User: What chemical problem does this site on the MaoC family dehydratase from Hyphomicrobiales pose for a minibinder?

Target: MTQPLYTFEDFRPGDVAEYGGLVVDRDEMVEFAKEYDPQPMHVSEKAAHGSMLGELIGSGWYTTGLLMRMNCDAFLIDSTSMGAPGVDSVEWRQPVRAGDRLRVRREVISARRSLSRSDVGIVKFVFDVLNQHDAVVMRQVGSIMFGRRREAA

Starting binder: GVQVVELVARDDEGREVLRVRLEVSNPEAYRFLKRQGRWLERYSGAEAQLELLLRILRRLHRRFPDVDPAEQIRAAEEALREVRRARRAAQ

A model of the two together, with the target as the first chain:
Amino acid sequence: MTQPLYTFEDFRPGDVAEYGGLVVDRDEMVEFAKEYDPQPMHVSEKAAHGSMLGELIGSGWYTTGLLMRMNCDAFLIDSTSMGAPGVDSVEWRQPVRAGDRLRVRREVISARRSLSRSDVGIVKFVFDVLNQHDAVVMRQVGSIMFGRRREAA
Amino acid sequence: GVQVVELVARDDEGREVLRVRLEVSNPEAYRFLKRQGRWLERYSGAEAQLELLLRILRRLHRRFPDVDPAEQIRAAEEALREVRRARRAAQ
């Protein structure tokens, strides 16, 4: 018993989906920062005290990883995703803190067939990550390549 | 050997709404379940957790065909229907 795979044809310009509800874990947030972004405001409450906000906040790159996790949980793993050529933009708009509940609003901006591969479609998305107060804490724009559905004979 | 993994979906008060038990001998399937179970707990609300649990169980079989979670899938489907029915009755 398997789920149907999402394919290029399932993503149409103007489509909006909402998913997620992931709770930010303090220790995970800090361990990421210690390894990958060890600026003082990301590694402990004490070290953050001298920072601009004076409080522990998550690395923007950690929040970006959580977006990817939520996308995988919601649709990417159950799709014909072939990866992405890159990311057009990332904006970290507001601090993310331990205990925040994060969700995603995904909008399809455009969908086009690849000129070089007839079995591939390219979908451009805007991903807004929102917290429990409905504030956009992060916005990512980028395209993902998907396999196309084979037509019935 | 055979290892046991339990995956638990909970409501916002932390109450268990479903527990499924899997016996796996494949070490990679065991590690997959343990990792996915850790992420399951991170989602808020019974409906979100049950939806992810179903996806985990279906992915388990797709990725490791020697594991058959049909009973667990049926239980999760029933629990999800129950949660959705209760939500509709409260609206």

Reply: A binder must cover nonpolar groups while accommodating the charges among them. The target offers strand backbone at Gly21 and Val23, hydrophobic Leu22, Leu66 and Ile77, acidic Glu28, Asp73 and Asp78, and basic Arg69. All structures and outcomes here are computed, with no measured affinities behind them.

User: How does Tyr43→Trp, in a binder loop, fare?

Reply: It ranks far lower than the start. Tyrosine lies against target Gly20, Gly21, Leu22 and Met70 and hydrogen-bonds to Asp73. With tryptophan, no reliable binding arrangement emerges. The larger ring, lacking a hydroxyl, probably cannot reproduce that fit.

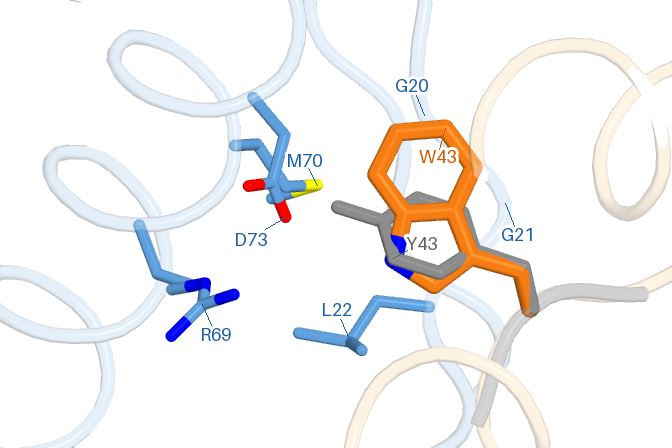
Tyr43→Trp, with the old side chain gray, the new one orange, and target residues including Leu22 and Asp73 blue. Here and below, any dashes link polar atoms that lie close in one sampled model; the text goes by what most predictions agree on, which may be fewer bonds.

User: What about Arg59→Phe, in the binder's second helix?

Reply: Predicted binding is much stronger, and this becomes the working design. Arginine touches target Ile77, hydrogen-bonds to the Asp73 backbone and forms a salt bridge with Asp78. Phenylalanine gives up the polar bonds and rests against Ile77 and Asp78, suggesting that nonpolar coverage is worth more here.

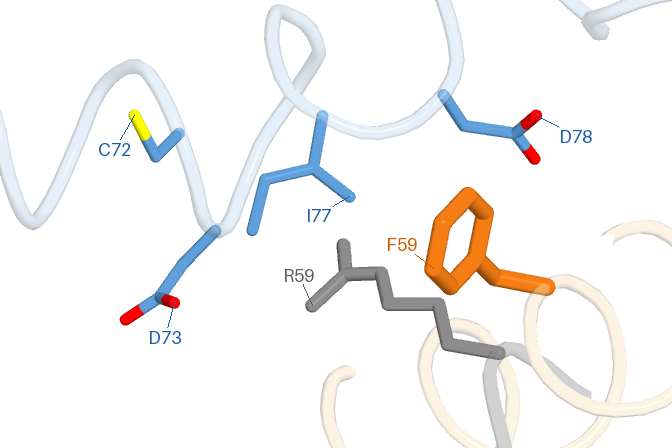
Arg59→Phe beside target Asp73, Ile77 and Asp78.

User: And Gln36→Glu, in the first helix?

Reply: The calculation strongly disfavors it. A hydrogen bond to target Arg69 becomes a salt bridge, but the new negative charge sits near target Asp73. Binder Arg35 also ends up near Arg69, and binder Phe59 loses contact with target Asp78. Repulsion between like charges plausibly outweighs the bridge.

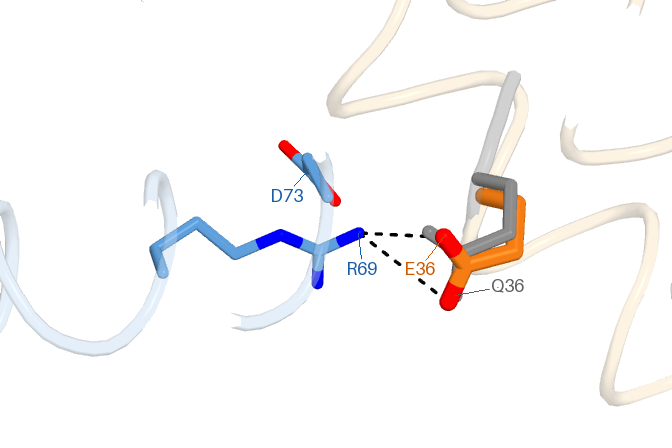
Gln36→Glu with target Arg69 and Asp73.

User: What does Tyr43→Ile do?

Reply: This candidate ranks far below the working design. It cannot be placed on the target with confidence. Isoleucine is hydrophobic, but offers neither a flat ring for target Gly20 and Gly21 nor a hydroxyl for Asp73, which may explain the drop.

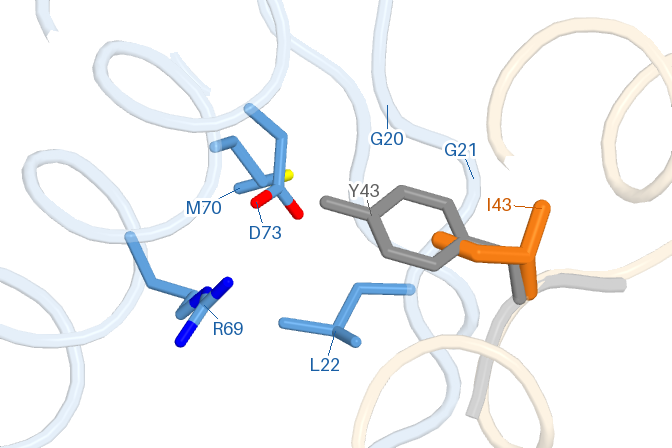
Tyr43→Ile with target Gly20, Gly21, Leu22 and Asp73.

User: How about Trp39→Asp, in the first helix?

Reply: Predicted binding is much weaker. Tryptophan covers target Leu22, Leu66 and Arg69. Aspartate pairs with Arg69 but lies near the like-charged Asp73, and binder Gln36 loses its hydrogen bond to Arg69. Lost hydrophobic burial and added repulsion probably both contribute.

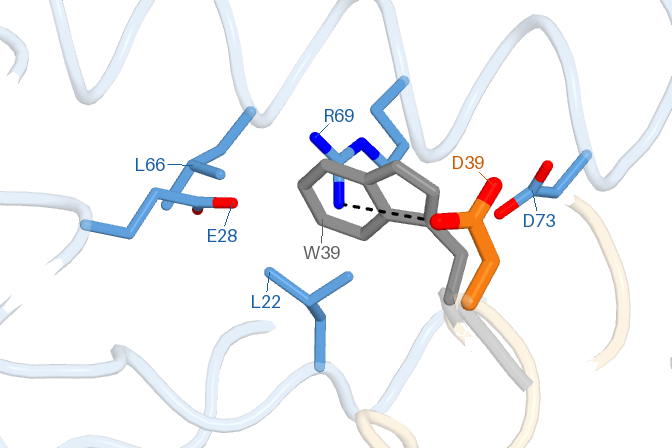
Trp39→Asp among target Leu22, Leu66, Arg69 and Asp73.

User: And Tyr43→Ser?

Reply: It ranks far lower. No dependable complex is predicted. Serine keeps a hydroxyl, but is presumably too short to lie along the target strand and reach Asp73 as tyrosine does.

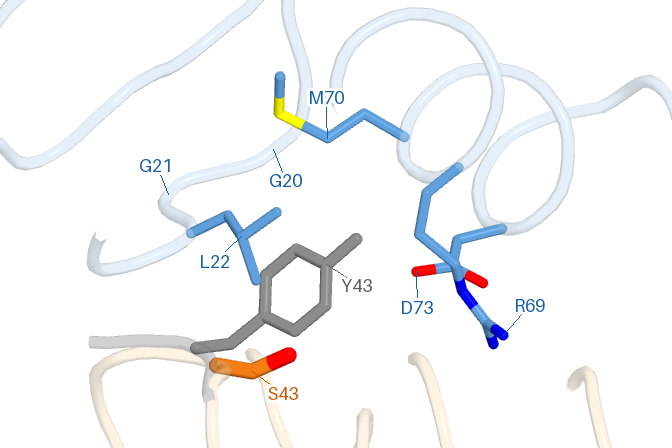
Tyr43→Ser with target Gly21, Leu22 and Asp73.

User: What happens with Arg62→Gln, in the second helix?

Reply: This substitution is heavily disfavored by the calculation. The salt bridge to target Asp78 disappears, and glutamine finds no lasting partner. Binder Phe59 also loses Asp78, although binder Arg55 gains a hydrogen bond to the target's Ala74 backbone. A positive charge facing Asp78 appears valuable.

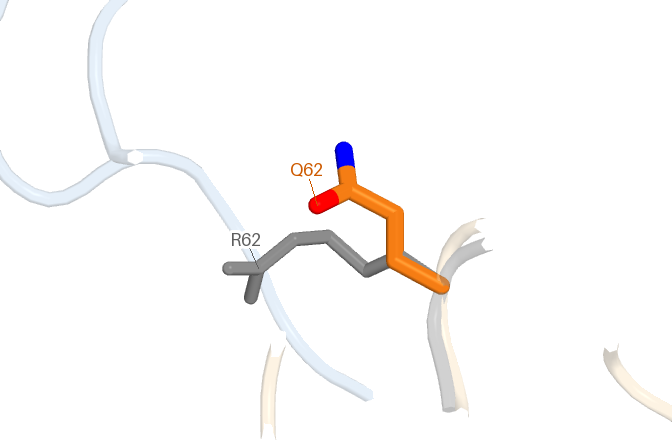
Arg62→Gln, with the old binder laid onto the new pose and no target residue near enough to draw.

User: How does Ser44→Trp, in the loop, compare?

Reply: It ranks higher and joins Phe59 in the working design. Both residues make a backbone hydrogen bond with target Gly21 and touch Arg101, but tryptophan also reaches Val23. That added nonpolar contact likely explains the gain, even though binder Arg55 loses a hydrogen bond to the target's Asp73 backbone.

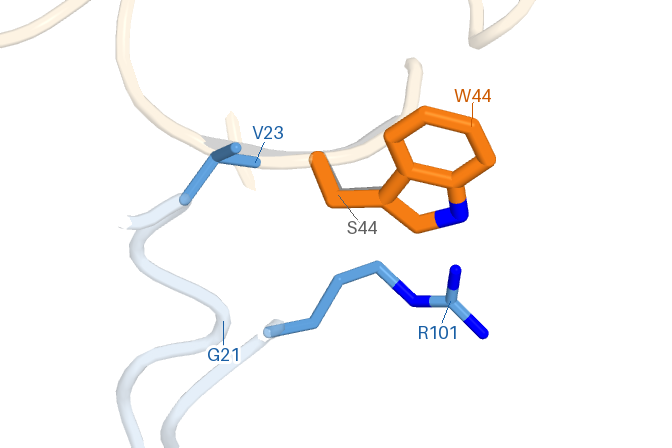
Ser44→Trp beside target Gly21, Val23 and Arg101.

User: What about Arg62→Met?

Reply: Predicted binding is far weaker. Methionine settles against target Thr2 and Pro4, and binder Arg55 gains hydrogen bonds to the target backbone at Asp73 and Ala74. However, target Asp78 loses both its salt bridge and its contact with binder Phe59. As with glutamine, the missing charge seems to matter more than the new contacts.

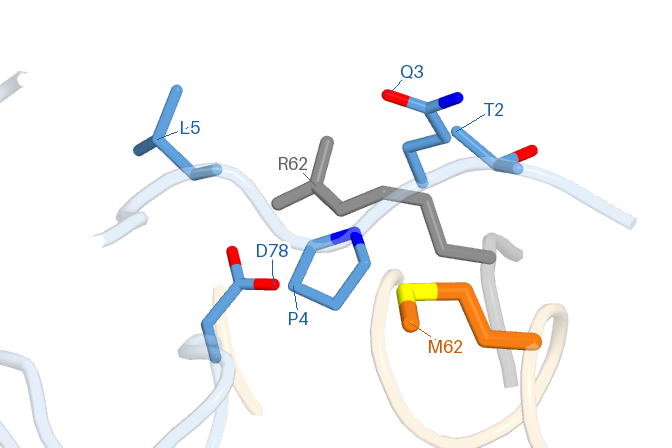
Arg62→Met with target Thr2, Pro4 and Asp78.

User: And Tyr43→Leu?

Reply: The candidate ranks much lower. Its position on the target is uncertain, so there are no new contacts to interpret. Leucine cannot hydrogen-bond to target Asp73, and hydrophobic bulk alone again seems insufficient.

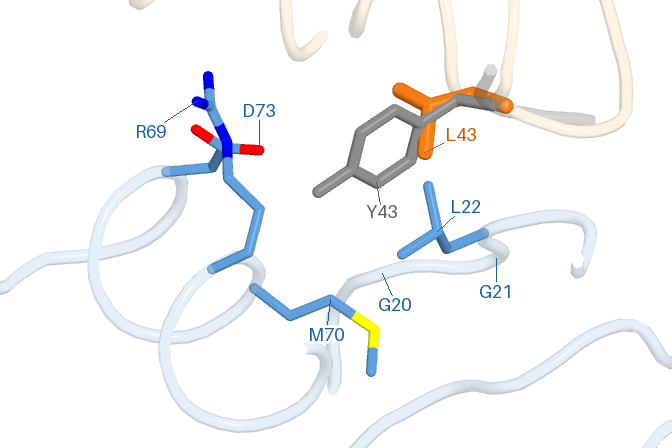
Tyr43→Leu with target Gly20, Gly21, Leu22 and Asp73.

User: What if Tyr43→His and Trp44→Asp come together?

Reply: The pair is strongly disfavored by the calculation. No trustworthy pose results. Histidine may fall short of target Asp73, while aspartate lacks the ring that covers Val23 and Arg101. Neither substitution is tested alone, so the blame cannot be divided.

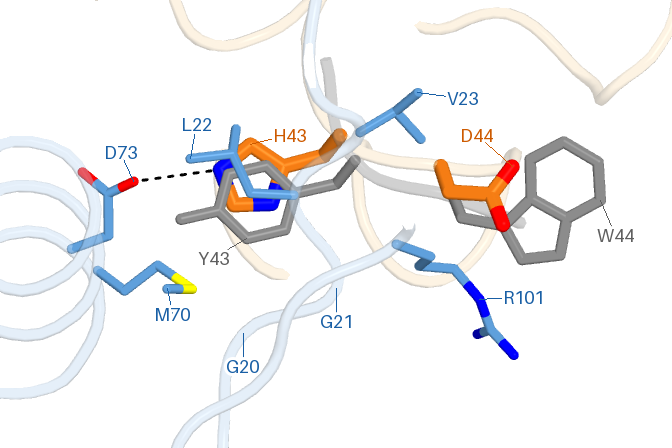
Tyr43→His and Trp44→Asp with target Gly21, Val23, Asp73 and Arg101.

User: How does Arg42→His, in the first helix, fare?

Reply: It ranks lower. The backbone pairing with target Val23 survives, but arginine's additional hydrogen bond to that backbone is lost. Its salt bridge with Glu28 gives way to a hydrogen bond and close contact. A shorter, mostly neutral side chain probably suits this acidic partner less well.

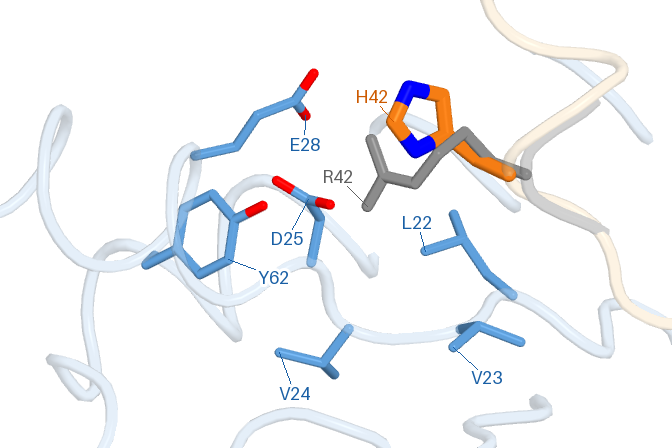
Arg42→His near target Val23, Asp25 and Glu28.

User: And Arg42→Lys?

Reply: Predicted binding is about unchanged, and the working design keeps arginine. Lysine also loses the side-chain hydrogen bond to target Val23, but retains the backbone pairing and the Glu28 salt bridge. Set beside histidine, this suggests that charge matters more than the extra hydrogen bond.

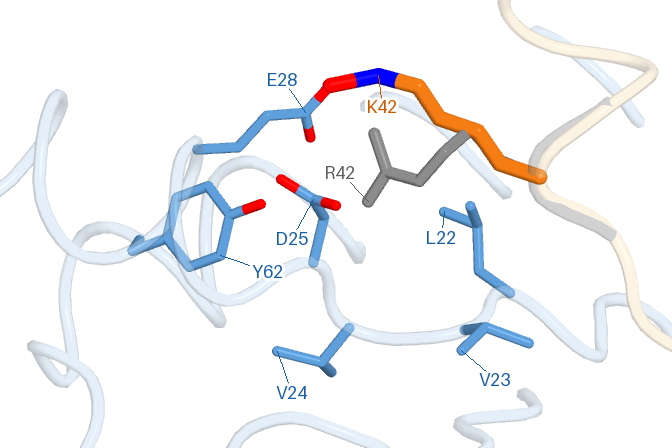
Arg42→Lys near target Val23, Asp25 and Glu28.

User: What about Gln36→Asn with Phe59→Arg?

Reply: Together they rank lower. Asparagine preserves the hydrogen bond to target Arg69. Arginine recovers its bonds to the target's Asp73 backbone and Asp78, and binder Arg58 gains contact with target Gln3. The earlier result at position 59 points to losing phenylalanine as a likely cause, though asparagine's own effect is unknown.

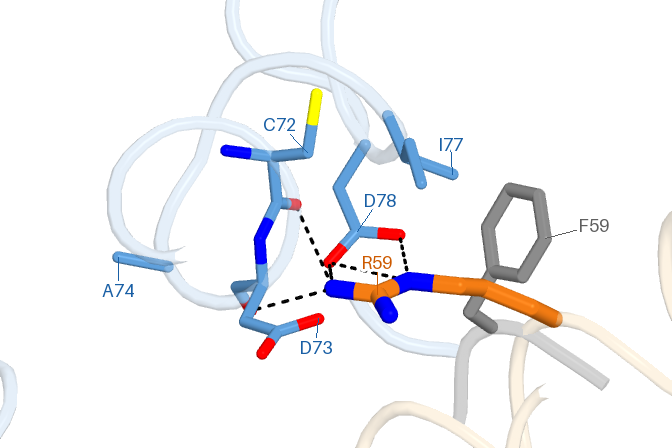
Phe59→Arg beside target Asp73, Ile77 and Asp78.

User: What does Arg63→Tyr do in the second helix?

Reply: It ranks far lower. Either residue only grazes target Met1, so the direct contacts do not explain the result. Elsewhere, binder Phe59 loses target Asp78, while binder Arg55 gains a hydrogen bond to the target's Ala74 backbone and binder Arg62 meets target Pro4.

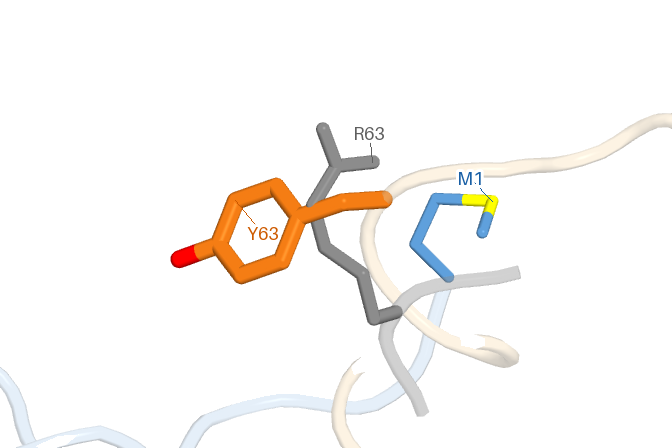
Arg63→Tyr with target Met1.

User: And Leu52→Gln in the second helix, with Pro69→Val in a binder loop?

Reply: The calculation favors this candidate, and both substitutions enter the working design. Glutamine rests against target Asp73, as leucine does, while binder position 69 makes no persistent target contact either way. An amide may be a more suitable neighbor for a carboxylate, but the contacts do not explain the gain, and neither substitution can be credited alone.

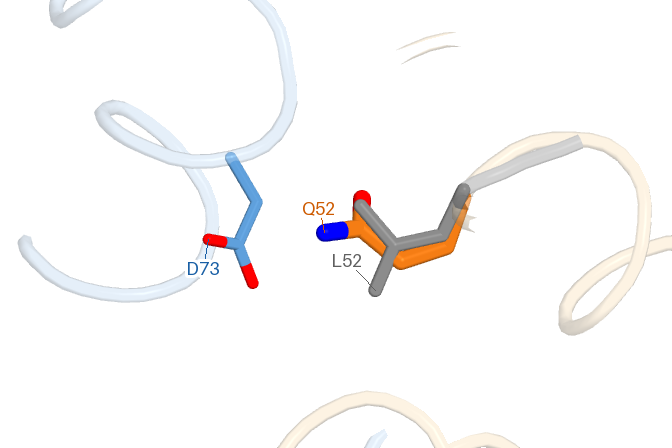
Leu52→Gln beside target Asp73.

User: Which design ranks highest overall?

Reply: The one carrying Ser44→Trp, Leu52→Gln, Arg59→Phe and Pro69→Val. It ranks far higher than the start, and its interface is predicted with confidence.

Final binder: GVQVVELVARDDEGREVLRVRLEVSNPEAYRFLKRQGRWLERYWGAEAQLEQLLRILRFLHRRFPDVDVAEQIRAAEEALREVRRARRAAQ

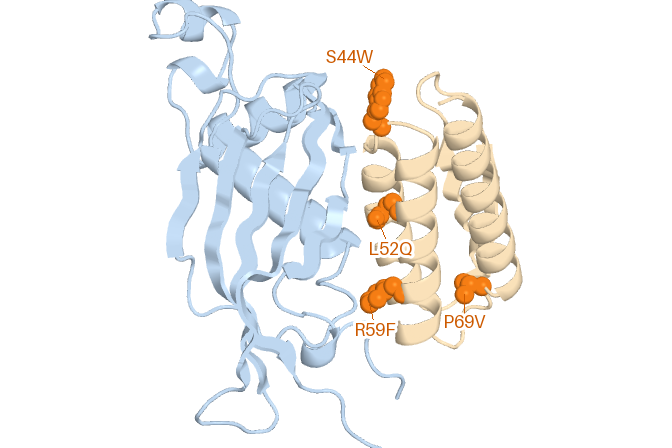
The whole final complex, with the target pale blue, the binder pale orange, and side chains that differ from the start as orange spheres.

User: What does this target want from a binder?

Reply: The predictions favor aromatic side chains over its nonpolar patches: binder Trp39 on target Leu22 and Leu66, Trp44 on target Val23 and Arg101, and Phe59 on target Ile77. Binder Tyr43 looks especially demanding, apparently needing both a ring along the target strand and a hydroxyl that reaches Asp73.

Around these, they favor backbone hydrogen bonds from binder positions 42 and 44 to target Val23 and Gly21, arginine or lysine at 42 facing target Glu28, arginine at 62 facing target Asp78, and neutral glutamine at 36 facing target Arg69.

They disfavor replacing binder Tyr43, removing the charge at 62 and, for unclear reasons, putting tyrosine at 63. They also disfavor acidic residues at binder positions 36 and 39, where a salt bridge to target Arg69 brings a negative charge close to Asp73.